# Designing an antibody Fv against TusB

The target was the sulfurtransferase complex subunit TusB from Ferrimonas.

Target sequence: MSSLASLPTLHTLSQICANPDALMQQLRYRNNGDPVLLLQDAVLMAQQPRFSDSLNQLQLYILNDDLVARGVTIAPNVNATIIDYSQFVQLTLNTQQQVAW

Starting antibody, numbered sequentially along each chain: VH: QVQLQQSGDDLVKPGASVKLSCKASGYTSKINLIDWIKQRPGQGLEWIGRILVGEGEAYYNEIFKGKATLTVDISSSTAYIQLSSLSSEDSAVYFCARLDIDYKAFDYWGQGTSVTVSS VL: DIQMTQSPASLSASVGETVTITCRTSGDVGINFAWYQQKQGKSPQLLVYNADNLADGVPSRFSGSGSVTQYTLKISSLQPEDFGNYYCQHLYIGPITFGGGTKVEIK

The predicted pose of the binder on its target:
């Protein structure tokens, strides 16, 4: 008998959203327990205080390479796990699928 | 375009060690993950481990810990596997393969290196 | 660790027949499932990834299906170049595991 709970999906964002409501609309199909990873230009949202409350609703990961490449310092109240490439690989292997928004 | 060129076959004595290489060439921006797979004669495929070429971090199948050591030379895009304390059970073809993280599958394979452990 | 059972271990078929190879897993691996073809003396070649996606250049007579714990590779209208060994593979939590293989032989 299969479980009623679905396996976790990794949601990735590579572009900045217009505002926090757009961010949450983009992630509307996210299930509880699904990780969210910011890549490329999406990491810029983490430095903007207007996104902090929305980002803190997520199990949030941010690729360090993309922060460094853009000179980004995340805002003080953002709760995120900063990961390197090795940890990105492990995150991918620990989720059943990846969806890019 | 992308090629994984493996080192030549080896005949070795029991108890010795051997180091095999896998050089990536062609479109190198896509070669970040190299896995090693063992195939004994007439048998199936057995995953040994993975190395992140840019970082040098390796992950192992538990049954190969202590047997296999994965390393990389980043400047030459060459991955290595060292097999220690060789026995007849280590006689096999060893493949390197690129793990495509988007497909979660091995899209490019080396030609294989045969290791024969003789008494 | 997830255990895999691939069946059958071998089969004989004629050109033009449809054959089916099955892998069962001891736990849910979702869509993280691939199929490979290996001809004698050659490296494996990717056929299917993510359970049902054909790799580039793979003929449409190959199809993958399945989810959770049961996965199937189907070869419709078998051709002479399709004879060889087939392996399934999962990639989800824990070590990568390959199926034991299926030898497809000409009848």
């Amino acid at each position: 008998m299969s479980s009623l709970a679905s396996l976790p999906t990794l949601h990735t964002l590579s572009q900045i959203c217009a505002n926090p409501d757009a961010l949450m609309q983009q992630l509307r199909y996210r299930n509880n327990g699904d990780p969210v990873l910011l890549l490329q230009d999406a990491v810029l949202m983490a430095q903007q205080p207007r996104f902090s409350d929305s980002l803190n609703q997520l199990q949030l990961y941010i690729l360090n390479d993309d922060l460094v490449a853009r000179g980004v310092t995340i805002a003080p109240n953002v709760n995120a796990t900063i990961i390197d490439y090795s940890q990105f690989v492990q995150l991918t292997l620990n989720t059943q699928q990846q969806v890019a928004w | 375009q992308v090629q994984l060129q493996q080192s030549g076959d080896d005949l070795v004595k029991p108890g010795a060690s051997v180091k095999l290489s896998c050089k990536a060439s062609g479109y190198t921006s896509k070669i970040n993950l190299i896995d090693w797979i063992k195939q004994r004669p007439g048998q199936g495929l057995e995953w040994i481990g993975r190395i992140l070429v840019g970082e040098g971090e390796a992950y192992y199948n538990e049954i190969f810990k202590g047997k296999a050591t994965l390393t990389v030379d980043i400047s030459s895009s060459t991955a290595y596997i060292q097999l220690s304390s060789l026995s007849s059970e280590d006689s096999a073809v060893y493949f390197c393969a690129r793990l495509d993280i988007d497909y979660k599958a091995f899209d490019y394979w080396g030609q294989g290196t045969s290791v024969t452990v003789s008494s | 660790d997830i255990q895999m059972t691939q069946s059958p271990a071998s089969l004989s078929a004629s050109v033009g027949e449809t054959v089916t190879i099955t892998c069962r897993t001891s736990g849910d691996v979702g869509i993280n499932f691939a199929w490979y073809q290996q001809k004698q003396g050659k490296s494996p070649q990717l056929l299917v990834y993510n359970a049902d996606n054909l790799a580039d250049g793979v003929p449409s007579r190959f199809s993958g299906s399945g989810s959770v714990t049961q996965y199937t590779l189907k070869i419709s209208s078998l051709q002479p170049e399709d004879f060889g060994n087939y392996y399934c593979q999962h990639l989800y939590i824990g070590p990568i595991t390959f199926g034991g293989g299926t030898k497809v032989e000409i009848k």

All structures and binding effects described here are computational predictions, not laboratory measurements.

1. The first variant changed heavy-chain Y to L at position 59, in CDR-H2, and predicted affinity fell. Y59 had rested against target Q90, while the leucine variant could not be placed reliably on the target. A purely nonpolar side chain may be a poor neighbor for glutamine, though the cause remained uncertain. The starting design stayed as the parent sequence.

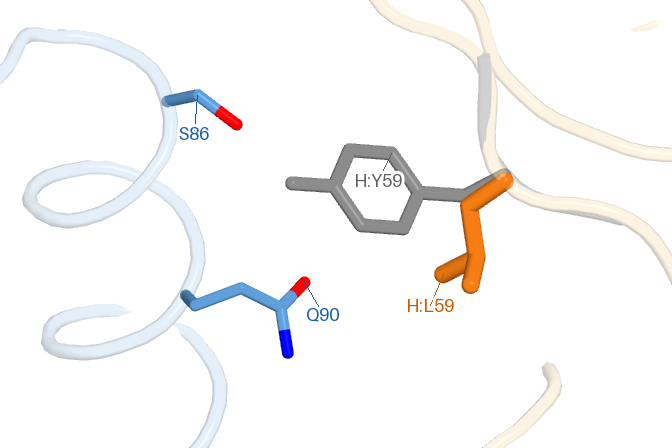
Heavy-chain Y to L at position 59 near target S86 and Q90, with the old side chain in gray, the new one in orange and target residues in blue. The close-ups each come from a single predicted structure, whose polar contacts are dashed; some don't hold up in repeat predictions, and the text doesn't count them.

2. Heavy-chain L to D at position 52 and E to I at 57 were combined with light-chain L to F at 91 and I to L at 93. The predicted effect was negative, and no dependable binding geometry emerged. In the parent, heavy-chain L52 lay against target Y85 and S86, heavy-chain E57 hydrogen-bonded to target S86, and light-chain L91 met target L93. Putting a charge at a packing position and removing a hydrogen-bonding group were both plausible costs, but they could not be separated.

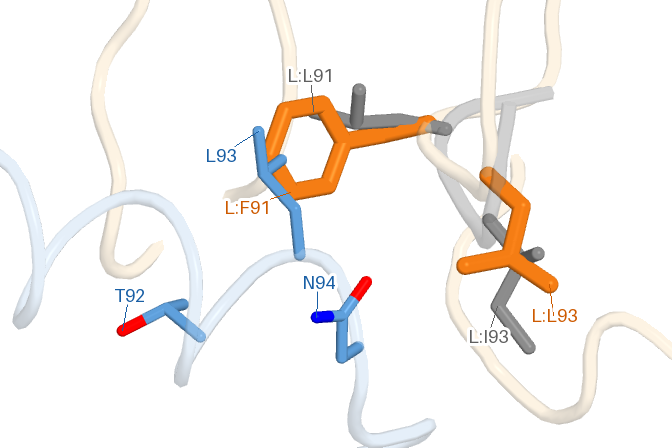
Light-chain L to F at position 91 and I to L at 93, overlaid on the earlier design's pose beside target T92, L93 and N94.

3. Light-chain P to L at position 95, in CDR-L3, was predicted to be beneficial. Neither residue made lasting contact with the target, so the effect was probably indirect, perhaps through freeing the backbone from proline's ring. Heavy-chain I31 gained contact with target Y85, and heavy-chain D102 formed a hydrogen bond to target Q98. Meanwhile, light-chain D28 let go of target L7, and light-chain Y92 of target N94 and T95. This variant became the parent sequence.

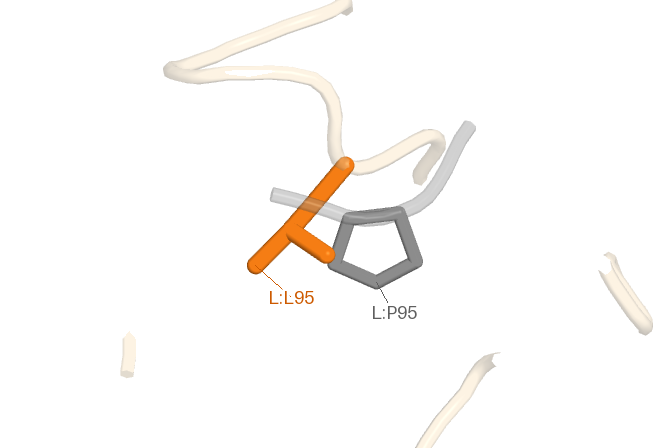
Light-chain P to L at position 95, with no target residue close enough to show.

4. With heavy-chain L to H at position 99 and light-chain I to V at 31, predicted affinity decreased. The histidine made fuller contact with target L93 than the leucine had, but the shorter valine only grazed target Q97, which the isoleucine had leaned against. Heavy-chain E55 also moved close to target D84, another negative charge. The added contact may not have offset these changes, and the pair was dropped.

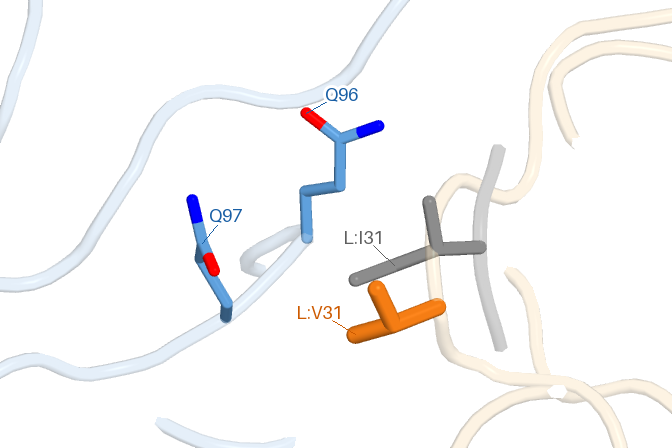
Light-chain I to V at position 31, beside target Q96 and Q97.

5. Next came heavy-chain K to H at position 104, along with light-chain Y to W at 92, I to Y at 93 and G to L at 94. Predicted affinity fell sharply, and the modelled complex became unreliable. K104, in CDR-H3, had hydrogen-bonded to the backbone of target T92 and T95 while lying along T92 and L93. Histidine lacks that reach. The light-chain substitutions also added bulk to a loop beside target L7, so either chain could have been responsible.

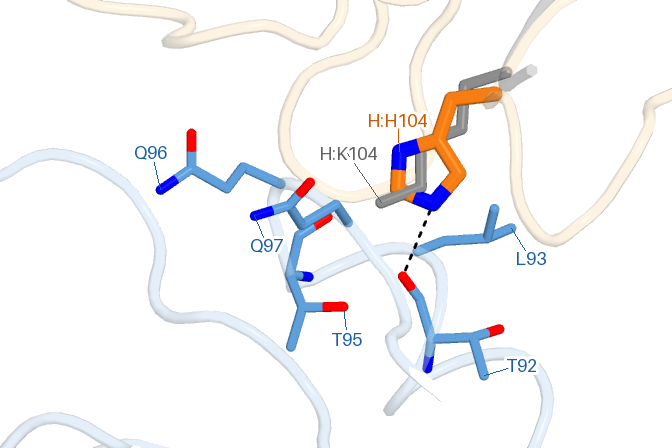
Heavy-chain K to H at position 104, with target T92, L93, T95, Q96 and Q97.

6. This variant carried heavy-chain K to T at position 30 and L to N at 33, plus light-chain G to V at 30 and I to S at 31. It was predicted to be strongly deleterious, with no clear placement on the target. Heavy-chain K30 and L33 had contacted target Y85 and V89, respectively, and light-chain I31 had contacted target Q97. Shorter or more polar replacements probably removed useful packing, although no single one could be blamed.

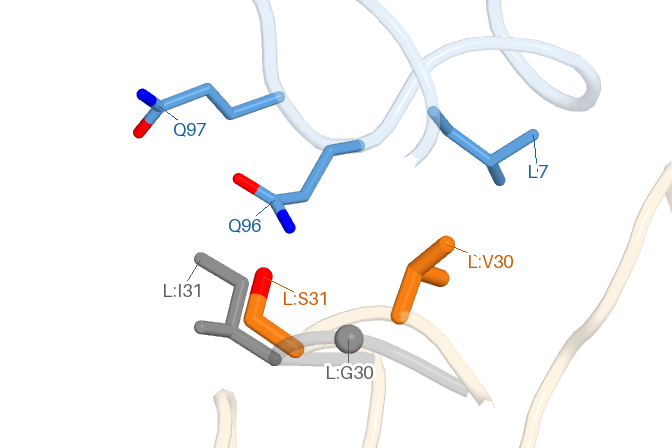
Light-chain G to V at position 30 and I to S at 31, overlaid on the earlier design's pose near target L7, Q96 and Q97.

7. Heavy-chain E to L at position 55, together with light-chain N to L at 32, produced a large decrease in predicted affinity. The binding geometry became uncertain. E55 had only brushed target Y85 and S86, whereas N32, in CDR-L1, had hydrogen-bonded to the backbone of target Q96. Leucine's side chain cannot make that bond, which makes the light-chain substitution a plausible but unconfirmed cause.

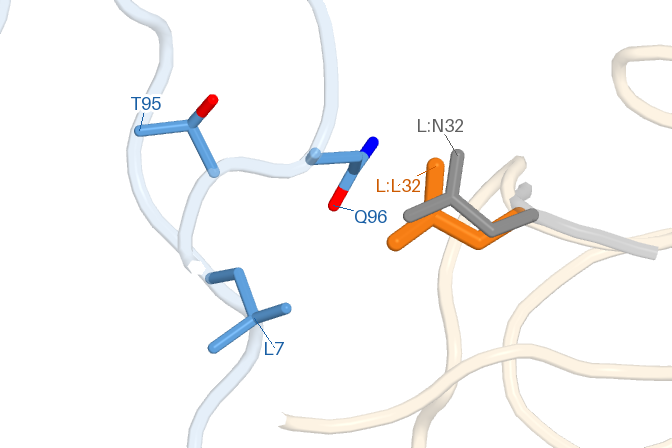
Light-chain N to L at position 32, near target L7, T95 and Q96.

8. When heavy-chain I was changed to L at position 101, in CDR-H3, predicted affinity rose. Isoleucine had touched target V89 and T92. Leucine instead lay against target T92 and L93, and its backbone formed a hydrogen bond to target Q98. Heavy-chain I31 also reached target V89. The two side chains are the same size, but leucine branches farther from the backbone, which may have let the loop settle better against the helix. The substitution joined the parent sequence.

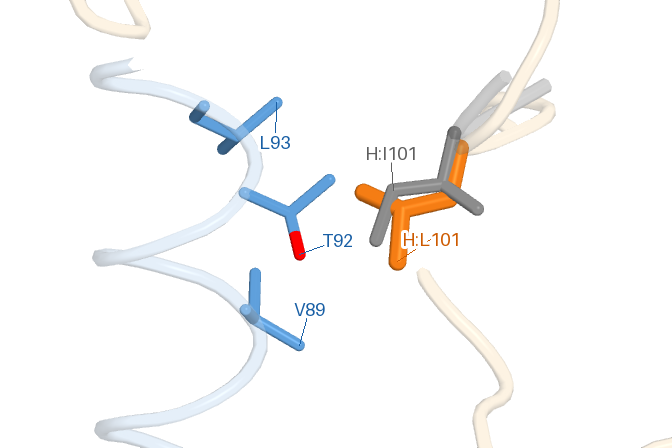
Heavy-chain I to L at position 101, with target V89, T92 and L93.

9. For heavy-chain L to V at position 101 and D to L at 102, the predicted effect was strongly negative. No trustworthy complex was obtained. In the parent, both positions hydrogen-bonded to target Q98, L101 through its backbone. Valine shortened the side chain facing target T92 and L93 and brought back branching near the backbone, while leucine removed the carboxylate of D102. Both may have contributed.

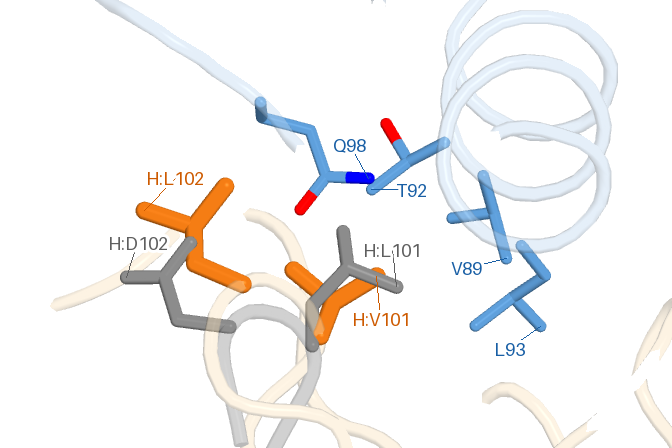
Heavy-chain L to V at position 101 and D to L at 102, with target V89, T92, L93 and Q98.

10. Heavy-chain R to G at position 50 was paired with E to P at 57, both in CDR-H2. Predicted affinity fell steeply, leaving the antibody without a well-defined position. R50 had been at the fringe of target L93, and E57 had both touched and hydrogen-bonded to target S86. Besides removing those side chains, glycine loosens a backbone and proline constrains it, so the loop's shape may have suffered.

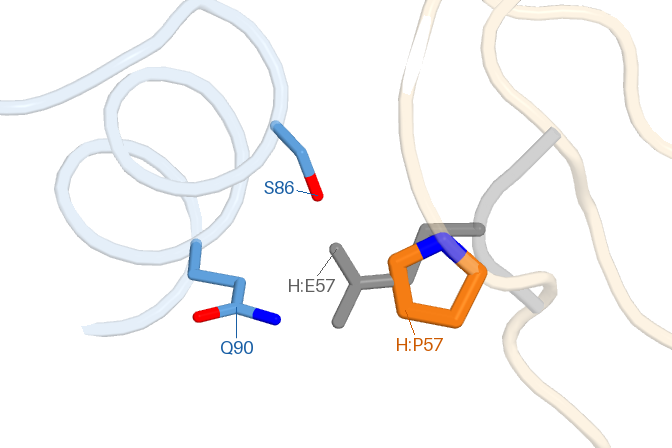
Heavy-chain E to P at position 57, near target S86 and Q90.

11. Heavy-chain L to V at position 52, Y to H at 59 and L to F at 101 were tested with light-chain I to L at 93. The combination was predicted to be deleterious. V52 kept target V89 but lost Y85 and S86, while H59 still met target Q90. F101 contacted target F88, V89 and T92, giving up L93 and the backbone bond to Q98, and heavy-chain I31 lost target V89. Light-chain L93 kept target L7 and added N94. The heavy-chain losses probably outweighed the new contacts.

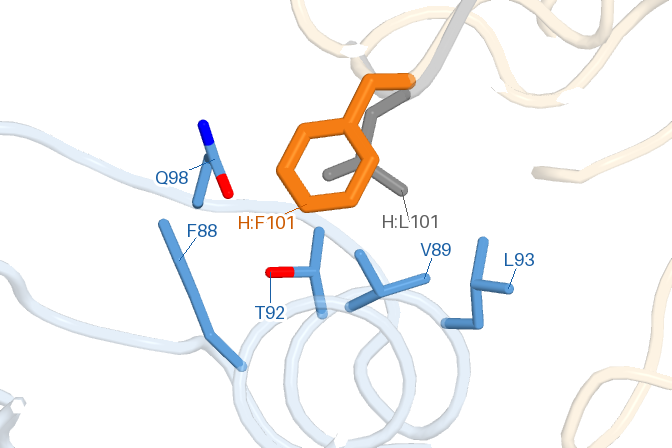
Heavy-chain L to F at position 101, with target F88, V89, T92, L93 and Q98.

12. Light-chain G to D at position 30 and I to K at 93 increased predicted affinity. Their own contacts hardly changed: position 30 still skimmed target Q96, and lysine, with its long hydrocarbon stem, met target L7 as isoleucine had. Nearby, light-chain V29 gained contact with target L4, A5 and S6, while light-chain D28 lost a hydrogen bond to S6. The benefit may have come from a better fit to the target's N-terminal loop. Both substitutions were carried forward.

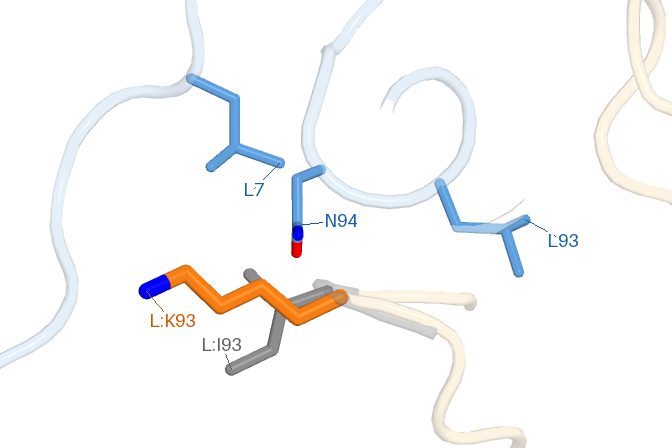
Light-chain I to K at position 93, near target L7, L93 and N94.

13. A variant with heavy-chain L to H at position 52 and light-chain Y to L at 92 showed a large fall in predicted affinity. Histidine scarcely reached target V89, where leucine had covered Y85, S86 and V89. Light-chain L92 kept target L7 but lost the tyrosine's contact with L4 and its hydrogen bond to the A5 backbone. Light-chain I2 and V29 also lost target L4, and light-chain K93 lost target L7. Both ends of the interface appeared to loosen.

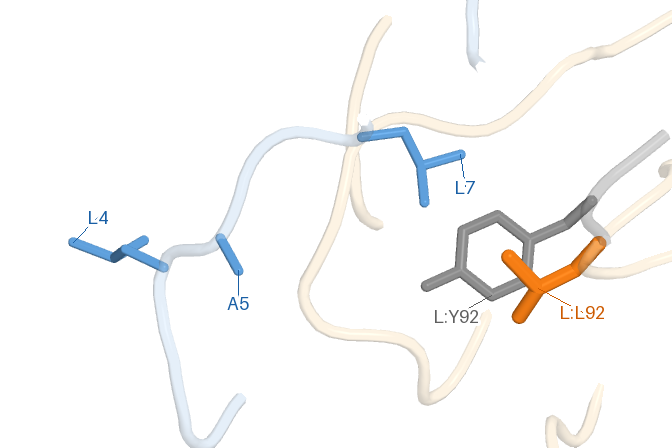
Light-chain Y to L at position 92, with target L4, A5 and L7.

14. Heavy-chain Y to M at position 59 was predicted to be roughly neutral. Tyrosine had by now been both touching and hydrogen-bonding to target Q90, while methionine made no persistent contact. Heavy-chain K104 also lost target L93. The Q90 interaction therefore seemed dispensable, and the contacts did not explain why methionine was tolerated when leucine, in an earlier parent, was not. The parent sequence kept its tyrosine.

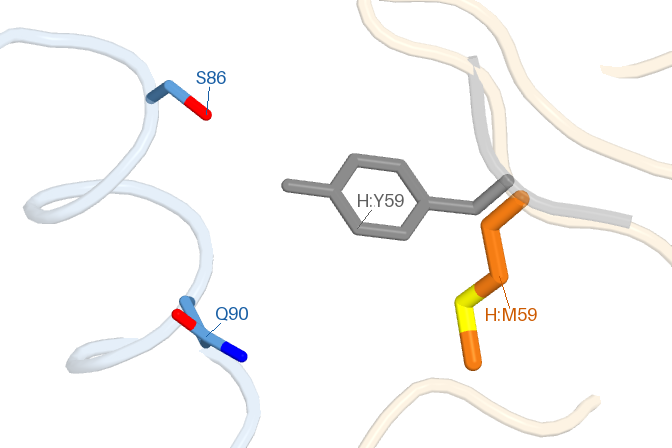
Heavy-chain Y to M at position 59, near target S86 and Q90.

15. Heavy-chain E to I at position 55, Y to K at 59 and L to I at 101 came with light-chain V to A at 29. Predicted affinity decreased markedly. The antibody shifted on the target, with heavy-chain position 55 moving from target Y85 to S86, heavy-chain L52 losing Y85, and K59 missing target Q90. I101 retained target T92 but not V89 or L93, consistent with the earlier preference for leucine. Light-chain A29 lost target L4, A5 and S6, presumably being too short. The damage could not be assigned to one site.

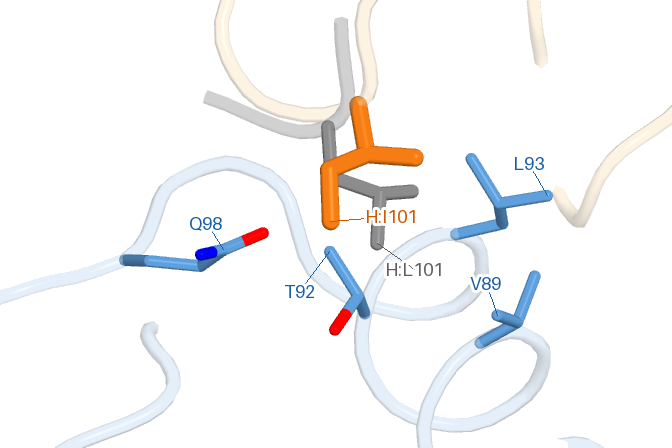
Heavy-chain L to I at position 101, with target V89, T92, L93 and Q98.

16. The predicted effect of heavy-chain A to I at position 58 was negative. Neither side chain engaged the target steadily, yet heavy-chain L52 lost its contact with target Y85. The bulkier residue may have nudged CDR-H2 out of place, so alanine stayed.

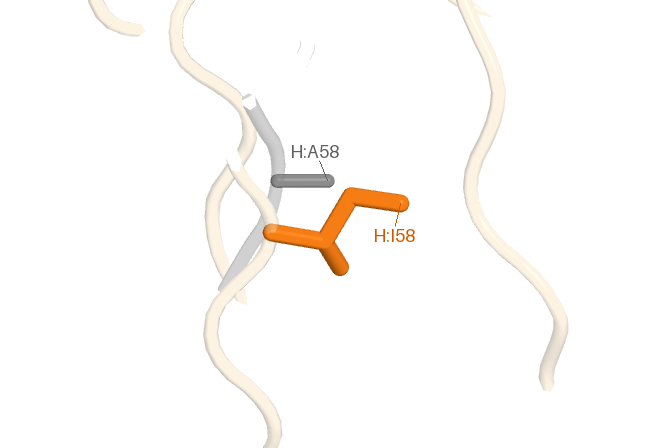
Heavy-chain A to I at position 58, with no target residue near enough to show.

17. The heavy chain then received I to T at position 31, N to F at 32, G to S at 54 and Y to Q at 59. Predicted affinity rose. T31 contacted target V89 as well as the Y85 and F88 that isoleucine had reached, and Q59 preserved the hydrogen bond to target Q90 without the ring. Positions 32 and 54 remained out of regular contact. Heavy-chain R50 gained packing with target L93, and heavy-chain E57 with target S86. This suggested a closer fit along the helix, though no substitution could be credited alone. The set entered the parent sequence.

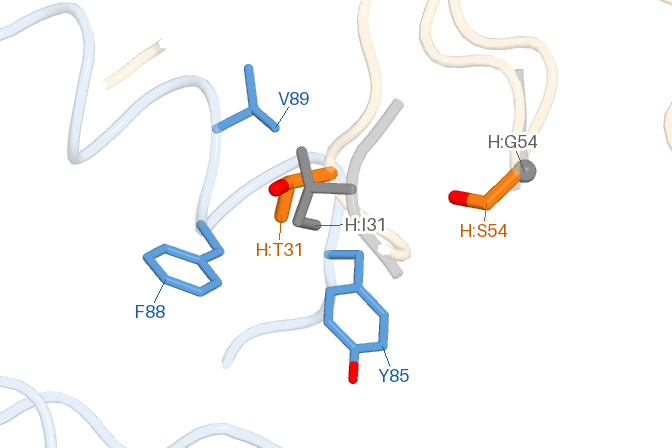
Heavy-chain I to T at position 31 and G to S at 54, with target Y85, F88 and V89.

18. Light-chain Y to I at position 92 lowered predicted affinity. Tyrosine had lain against target L4 and L7 and hydrogen-bonded to the backbone of A5, and isoleucine maintained none of this. Because the substitution stood alone, it supported the idea that this site benefits from tyrosine's reach and hydroxyl group. It was not kept.

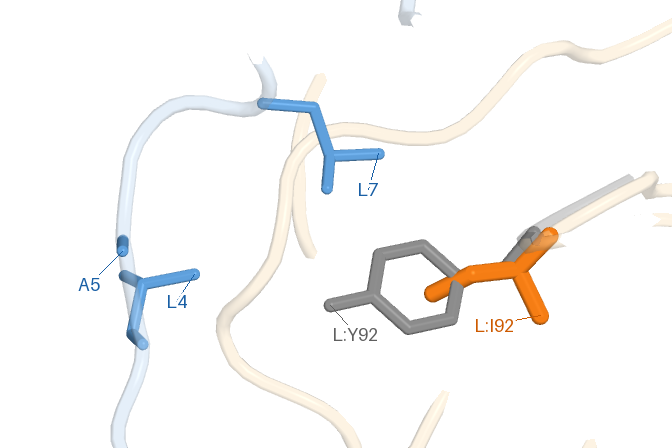
Light-chain Y to I at position 92, with target L4, A5 and L7.

The best design was variant 17, which also carried the substitutions from variants 3, 8 and 12. Its predicted affinity was far higher than that of the starting antibody, and its interface was modelled with confidence.

Final sequence: VH: QVQLQQSGDDLVKPGASVKLSCKASGYTSKTFLIDWIKQRPGQGLEWIGRILVSEGEAQYNEIFKGKATLTVDISSSTAYIQLSSLSSEDSAVYFCARLDLDYKAFDYWGQGTSVTVSS VL: DIQMTQSPASLSASVGETVTITCRTSGDVDINFAWYQQKQGKSPQLLVYNADNLADGVPSRFSGSGSVTQYTLKISSLQPEDFGNYYCQHLYKGLITFGGGTKVEIK

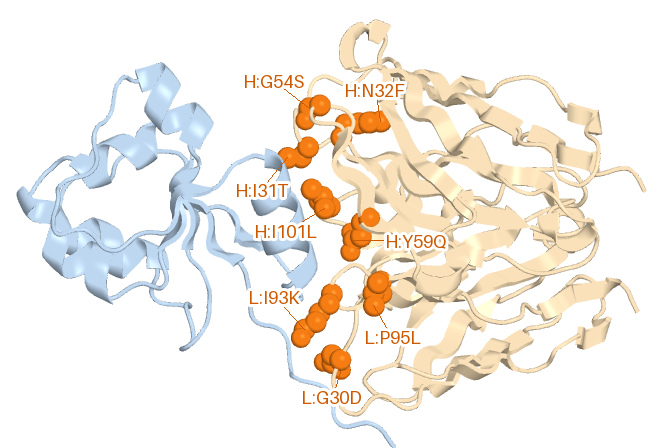
The final complex, with the target in pale blue, the antibody in pale orange and side chains that differ from the start as orange spheres.

The predictions favored a binder that covers the target helix from Y85 to L93 with well-fitted side chains. Leucine at heavy-chain 101, against target V89, T92 and L93, had the clearest support. Leucines at heavy-chain 33 and 52 and light-chain 91, with threonine at heavy-chain 31, extended that surface. Just past the helix, the favored designs offered hydrogen-bonding groups: heavy-chain K104 to the backbone of target T92 and T95, light-chain N32 to the backbone of Q96, and heavy-chain D102 to Q98. These were only ever replaced in combinations, so their individual worth is less certain. At the target's N-terminal loop, the predictions favored tyrosine at light-chain 92, backed by valine at light-chain 29. Heavy-chain 59, facing target Q90, was more permissive, accepting tyrosine, methionine or glutamine.

The predictions argued against aliphatic replacements for light-chain Y92, isoleucine at heavy-chain 58 or 101, and leucine at heavy-chain 59. They also disfavored combinations that put shorter or polar residues at heavy-chain 33 and 52, or that removed the hydrogen-bonding side chains facing the target from T92 to Q98.